# Reshaping a nanobody against a Leptospira ATPase domain

The target is an E1-E2 ATPase domain protein from Leptospira interrogans, possibly just one domain of it. The site is a largely hydrophobic patch of strands, edged by loops and charged residues.

Target sequence: MNAVRKLLAMVQIRVSVMRNSSIREIPSEEVVPGDILKLSAGDMIPADCILLESKDLFVNEATLTGETFPIEKFIETISKNSSLSQRTNSLWMGTHVVSGEAIALVIQTGKKQNLEKYPKD

Starting nanobody: QVQLQESGGGLVQAGGSLRLSCAASGSTSSIQSMGWYRQAPGKQRELVAHSTDADYIYYADSVKGRFTISRDNAKNTVYLQMNSLKPEDTAVYYCNAYDISGPPGEAGYWGQGTQVTVSS

This is the structural model for those sequences.
Amino acid sequence: MNAVRKLLAMVQIRVSVMRNSSIREIPSEEVVPGDILKLSAGDMIPADCILLESKDLFVNEATLTGETFPIEKFIETISKNSSLSQRTNSLWMGTHVVSGEAIALVIQTGKKQNLEKYPKD
Amino acid sequence: QVQLQESGGGLVQAGGSLRLSCAASGSTSSIQSMGWYRQAPGKQRELVAHSTDADYIYYADSVKGRFTISRDNAKNTVYLQMNSLKPEDTAVYYCNAYDISGPPGEAGYWGQGTQVTVSS
């Protein structure tokens, strides 16, 4: 096995998922709709999710909204017409956890990511 | 739209068992994720257990080993078997469901709750 290939595998982003009632780490590319994620500070969010639970959860969403300050995320029912920045119960692929903890349900992965479906602020 | 109806709550002595049921009705063909929350008076609602169509199951640490979530997809019903109940389990238990085929936040549904009271 080529040493360069081994090094590239070492930088693969991994996420904690709950499968078979236990926590497992898997490559972020292997996350599918219906997975339950356990997220904590420093984690990249691998897919669009809805929160099942949060504890003092703050996320950096600058890549999506331009907001550079961490945004608190928490479970609540959101209006259908809410903008992307107003959806405090949702987590977006490519953002990351600044602090706190979350349990999240994966809704959508890959090319059909949600940014096209929601109004901007 | 989807309506959720919980049943099976009641008063039970510590160490006892209860089985909660939650039946989904209405436009249920896209409901792929169901679970249970609970809320004691004056406290925040907390997640108890969650199950998806992919048979992925989550349990809160406080109930792991004592509670079992299961689903009957033919009846669009989720169950919570609660064993070895403690006074700390006293709460209103809420059923919840998500349509994971649609956008986040638009698919969430909640029942009205069923009271569980565990006496010492």
């Amino acid at each position: 096995m080529n040493a360069v290939r081994k090094l590239l595998a070492m930088v693969q982003i991994r996420v904690s998922v709950m499968r078979n009632s236990s926590i497992r780490e898997i490559p972020s590319e292997e996350v599918v709709p219906g997975d339950i994620l356990k997220l904590s500070a420093g984690d990249m969010i691998p897919a669009d999710c809805i929160l099942l639970e949060s504890k003092d959860l703050f996320v950096n969403e600058a890549t999506l909204t331009g907001e550079t300050f961490p945004i608190e995320k928490f479970i609540e029912t959101i209006s259908k017409n809410s903008s992307l920045s107003q959806r405090t119960n949702s987590l977006w692929m490519g953002t990351h956890v600044v602090s706190g903890e979350a349990i999240a349900l994966v809704i959508q992965t890959g090319k059909k990511q949600n940014l096209e479906k929601y109004p901007k602020d | 739209q989807v309506q959720l109806q919980e049943s099976g709550g009641g008063l039970v002595q510590a160490g006892g068992s209860l089985r909660l049921s939650c039946a989904a009705s209405g436009s249920t063909s896209s409901i792929q994720s169901m679970g249970w929350y609970r809320q004691a008076p004056g406290k925040q609602r907390e997640l108890v257990a969650h199950s998806t169509d992919a048979d992925y199951i989550y349990y809160a640490d406080s109930v792991k080993g004592r509670f079992t979530i299961s689903r009957d997809n033919a009846k669009n019903t989720v169950y919570l078997q609660m064993n070895s109940l403690k006074p700390e389990d006293t709460a209103v238990y809420y059923c919840n469901a998500y349509d994971i085929s649609g956008p986040p936040g638009e698919a969430g549904y909640w029942g009205q709750g069923t009271q569980v009271t565990v006496s010492s």

Numbering runs sequentially along each chain, with no antibody scheme. Nothing here is measured: structures and outcomes alike are computational predictions. Each round makes swaps in the nanobody and is compared with the baseline, the best design so far.

## Round 1

What happens with Y to Q at position 58, Y to F at 98 and G to A at 102?

Prediction: The modelled interface deteriorates sharply. In CDR2, Y58 rests on target M18, I36 and I103; Q58 trades all that for a hydrogen bond to target E53. In CDR3, F98 keeps the tyrosine's contacts and A102 only grazes the target, so lost hydrophobic cover at 58 is a likely cause.

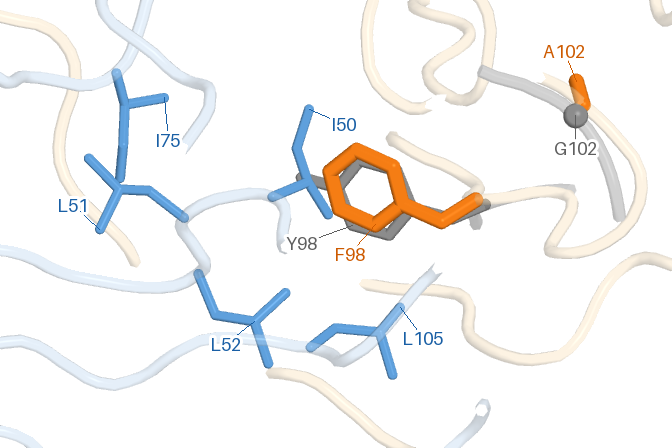
Y to F at 98 and G to A at 102 near target I50, L52 and L105, with old side chains gray, new ones orange and target residues blue. Only one of the repeated predictions is pictured each time, with dashes for its possible hydrogen bonds; the text counts only contacts that most of the models share.

## Round 2

How does T to I at position 52 fare with Y to W at 98?

Prediction: The design ranks far lower. Binder I52 reaches target L105 but lacks the threonine's hydrogen bond to the target G34 backbone. W98 keeps target I50 while losing L52 and L105. Either swap could be responsible.

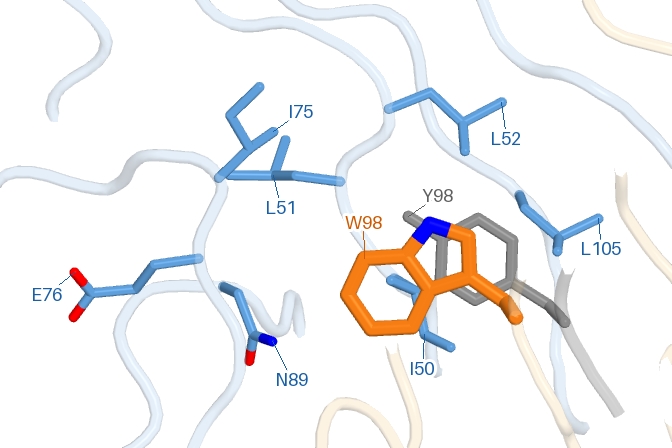
Y to W at 98, with target I50, L52 and L105.

## Round 3

What about Y to R at position 58, Y to D at 98 and G to L at 105?

Prediction: The combination is computed to be highly unfavorable, and no reliable binding arrangement emerges. Charges replace rings that lay on hydrophobic surface, and leucine adds bulk near a target loop. These are plausible liabilities, but there are no new contacts to check.

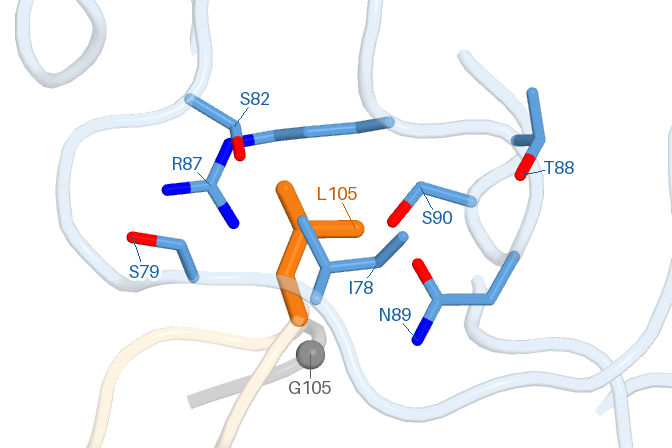
G to L at 105, laid onto the earlier design's pose, near target R87, N89 and S90.

## Round 4

Do Y to N at position 59 and I to V at 100 matter?

Prediction: The ranking is essentially unchanged, and the starting design remains the baseline. Neither residue at 59 holds a steady contact. The shorter V100 loses target L105 but keeps I107, apparently at little cost.

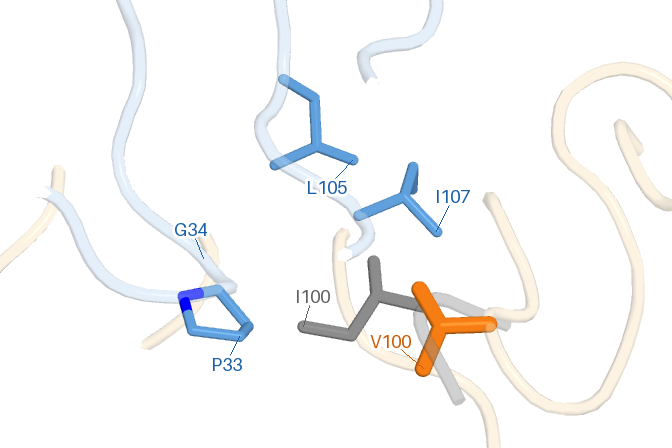
I to V at 100, with target L105 and I107.

## Round 5

What follows from Q to I at position 32 and I to R at 100?

Prediction: Predicted affinity increases, and both swaps enter the baseline. In CDR1, Q32 has no steady partner, whereas I32 settles against target P33 and G34. R100 gives up packing on target L105 and I107, only brushing P33 and I107. The new hydrophobic contact may explain the gain, though the nanobody also shifts and binder D55 gains a backbone hydrogen bond with target N20.

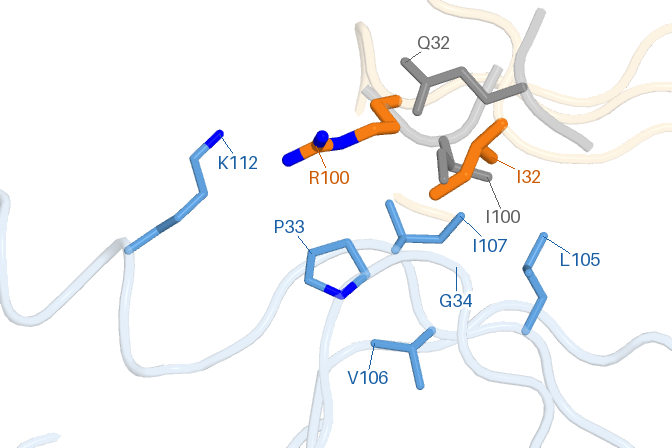
Q to I at 32 and I to R at 100, with target P33, G34, L105 and I107.

## Round 6

How do S to N at position 33 and G to N at 105 compare?

Prediction: Predicted affinity decreases steeply. N33 sits on target L105 as serine does. N105 gains target Q86 and W92, but framework Y37 and L47 lose their hydrogen bonds to target L52 and E53. The local gain may come at the expense of the wider fit.

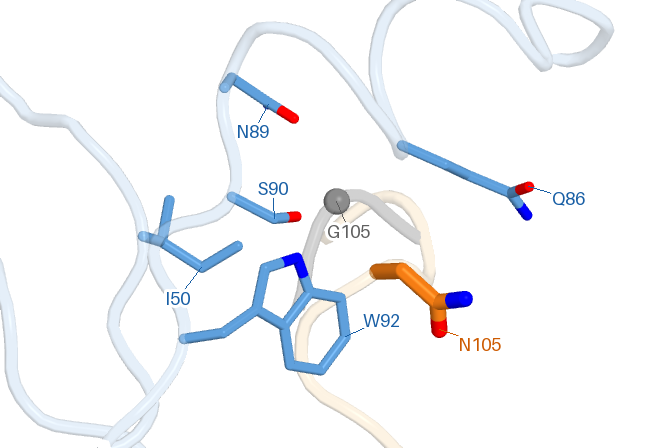
G to N at 105, with target Q86 and W92.

## Round 7

What comes of D to N at position 55, I to Y at 57 and R to T at 100?

Prediction: The design ranks about level, so the baseline stands. N55 loses the backbone hydrogen bond with target N20, while 57 and 100 make only glancing contact before and after. Neither that bond nor the arginine seems essential.

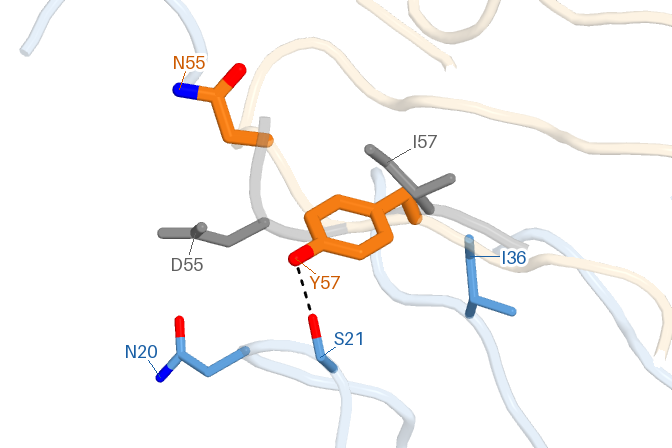
D to N at 55 and I to Y at 57, with target N20, S21 and I36.

## Round 8

What if we swap I to N at position 32, I to T at 57 and G to D at 108?

Prediction: The modelled interface deteriorates markedly, and the pose moves. N32 exchanges packing on target P33 and G34 for a hydrogen bond to the V106 backbone. T57 stays peripheral, and D108 brings a charge near target I50 and E76. Lost packing or the new charge could be the cost.

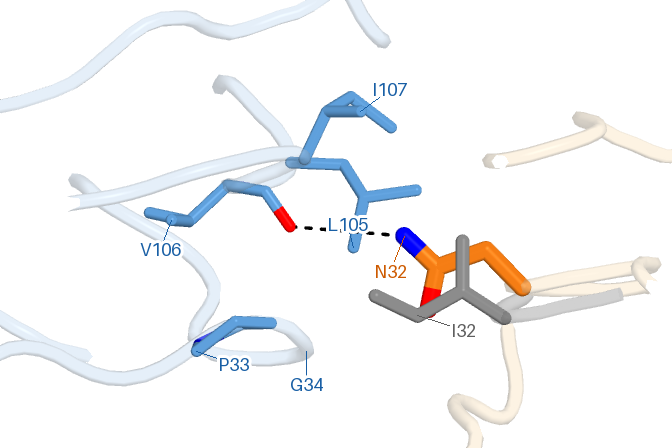
I to N at 32, with target P33, G34 and V106.

## Round 9

Where do T to Y at position 52 and G to M at 105 take us?

Prediction: The design ranks lower. Y52 loses the hydrogen bond to target G34, while M105 lies against target Q86 and W92. The nanobody shifts, and binder I32 and S33 lose their packing, suggesting that the added bulk displaces CDR1.

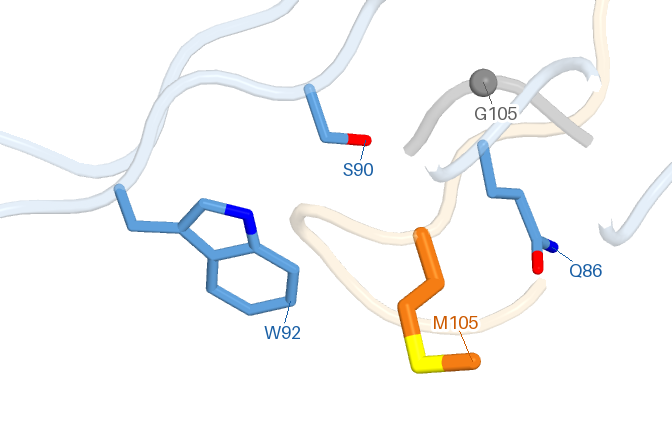
G to M at 105 near target Q86, S90 and W92, with the old binder laid onto the new pose.

## Round 10

What is the effect of I to V at position 32 and S to Y at 33?

Prediction: The pair is computed to be strongly unfavorable. Y33 adds target L52 to its contact with L105, but the pose changes, V32 only skims the surface and binder T52 stops packing on target G34. The ring may crowd the interface, or valine may be too short.

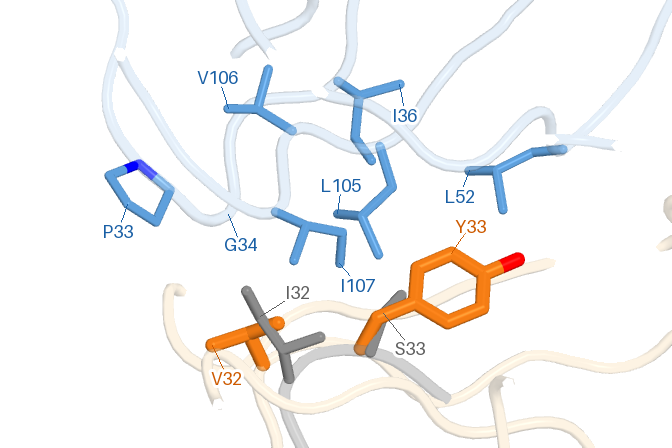
I to V at 32 and S to Y at 33, with target P33, G34, L52 and L105.

## Round 11

What about D to G at position 55, Y to A at 56 and G to A at 108?

Prediction: The modelled interface improves, and these swaps join the baseline. G55 gives up the bond with target N20. Y56 lies on target R19 and D35, whereas A56 meets I36. Binder T52 gains target I36 and L105, binder A54 gains G34, and A108 brushes target I50. Smaller side chains may let CDR2 sit closer.

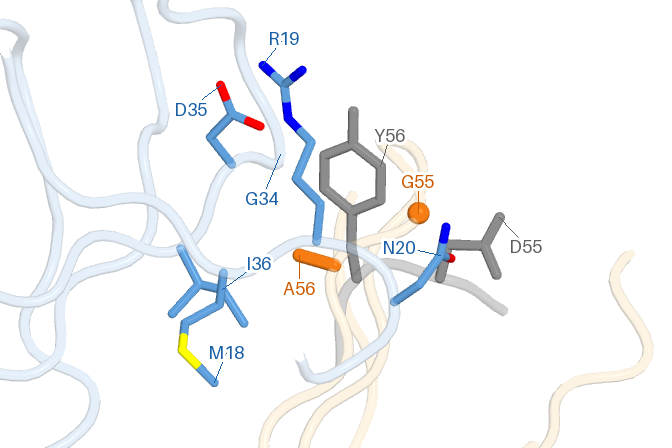
D to G at 55 and Y to A at 56, with target R19, N20, D35 and I36.

## Round 12

How do Y to W at position 58, Y to I at 98 and P to I at 104 fare?

Prediction: Predicted affinity increases, and all three are carried forward. W58 keeps target M18 and I103 and spreads onto I23, I36 and K38. I98 holds target I50 and L105 but releases L52. I104 keeps target W92 and I107, trades I50 for D48, and forms backbone hydrogen bonds to R87 and Y118. Broader packing and these bonds probably help, though no swap is isolated.

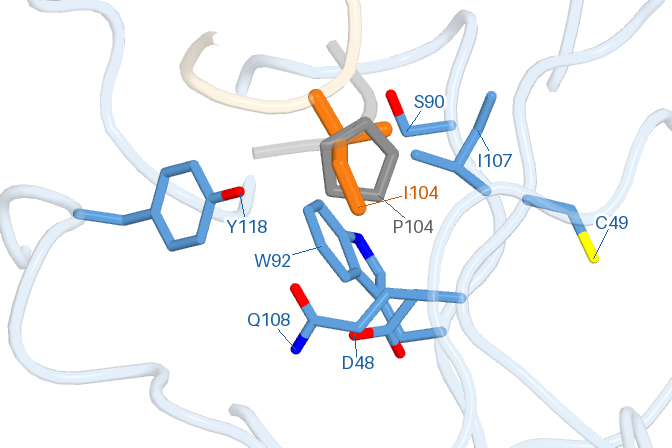
P to I at 104, with target D48, W92, I107 and Y118.

## Round 13

What happens with S to R at position 33, I to V at 57 and P to Y at 103?

Prediction: The design ranks far lower, with no dependable pose. Binder S33 faces target L105, a poor partner for a long charged side chain, while I57 and P103 make only light contact. That makes arginine a suspect, without settling the matter.

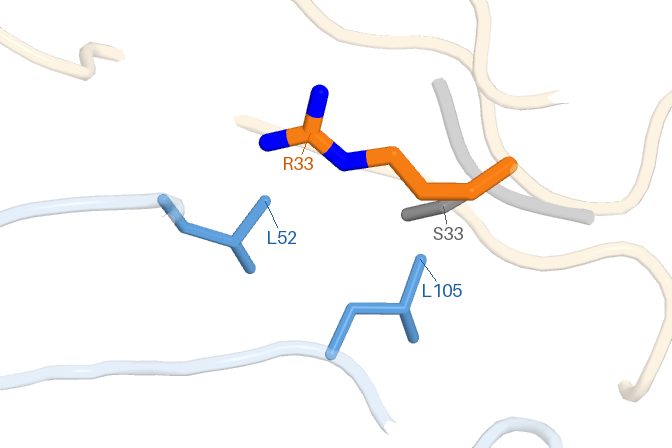
S to R at 33, with target L52 and L105.

## Round 14

What do I to M at position 32, T to R at 52 and I to S at 57 bring?

Prediction: Predicted affinity decreases. M32 keeps target P33, loses G34 and adds L105 and I107; S57 remains marginal. R52 forfeits the hydrogen bond to target G34 and approaches the like-charged R19, while binder A54 and A56 lose their packing. Repulsion and crowding may both contribute.

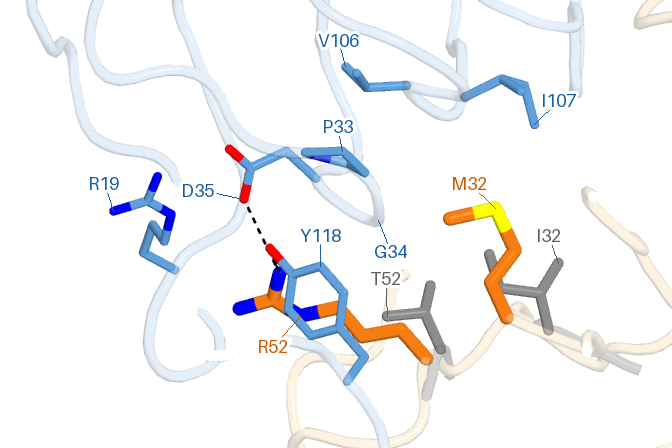
I to M at 32 and T to R at 52, with target R19, P33 and G34.

## Round 15

What results from I to L at position 32, R to K at 100 and I to V at 104?

Prediction: Predicted affinity holds about steady, and the baseline stays. L32 keeps target P33 and G34 and adds L105 and I107. K100 loses the arginine's contact with target P33 and its hydrogen bond to the I107 backbone. V104 drops target D48 but retains its other contacts. Gains and losses may be small or may cancel.

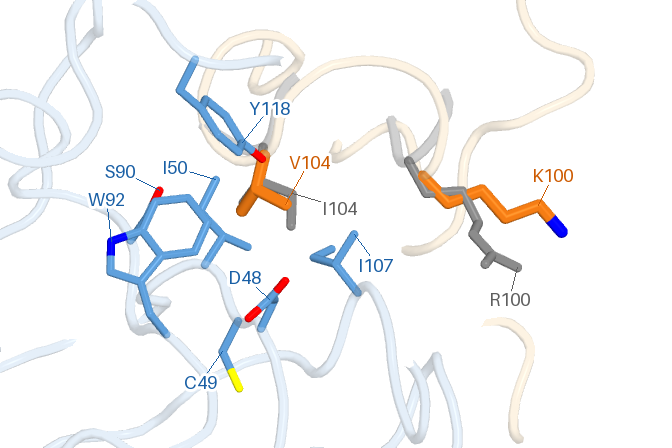
R to K at 100 and I to V at 104, with target D48, W92, I107 and Y118.

## What this target favors

The best design comes from round 12. It ranks far above the start, and its interface is predicted with confidence.

Best design: QVQLQESGGGLVQAGGSLRLSCAASGSTSSIISMGWYRQAPGKQRELVAHSTDAGAIWYADSVKGRFTISRDNAKNTVYLQMNSLKPEDTAVYYCNAIDRSGPIGEAAYWGQGTQVTVSS

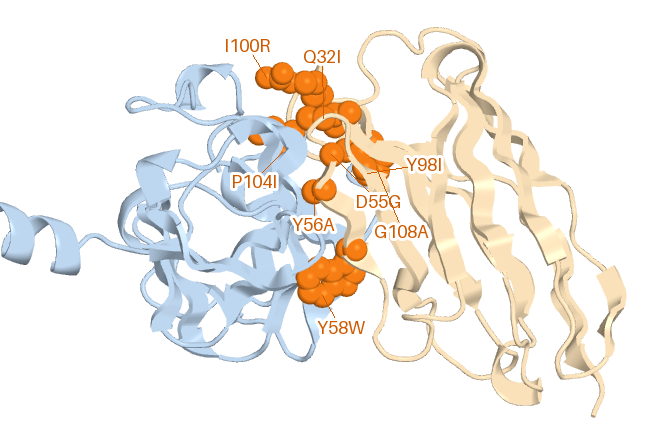
The final complex, with the target pale blue, the binder pale orange and side chains that differ from the start as orange spheres.

Because swaps come in groups, each preference is an inference. The predictions favor hydrophobic cover of the strands: a large aromatic at binder 58 over target M18, I23, I36 and I103, isoleucine or leucine at 32 against target P33 and G34, and a hydrophobic residue such as isoleucine at 98 on target I50 and L105. At 104, they favor isoleucine or valine against target W92 and I107, with backbone bonds to R87 and Y118.

They also favor keeping binder S33, T52 and G105 small, with T52 bonded to target G34, and compact residues at 55 and 56. Framework Y37 and L47 hold target L52 and E53, and binder E106 forms a salt bridge with target R87. Positions 59 and 100 appear tolerant.

The predictions disfavor bulk at 33, 52 and 105, positive charge beside target R19, and polar replacements at 32, 58 and 98, even where these offer a new hydrogen bond.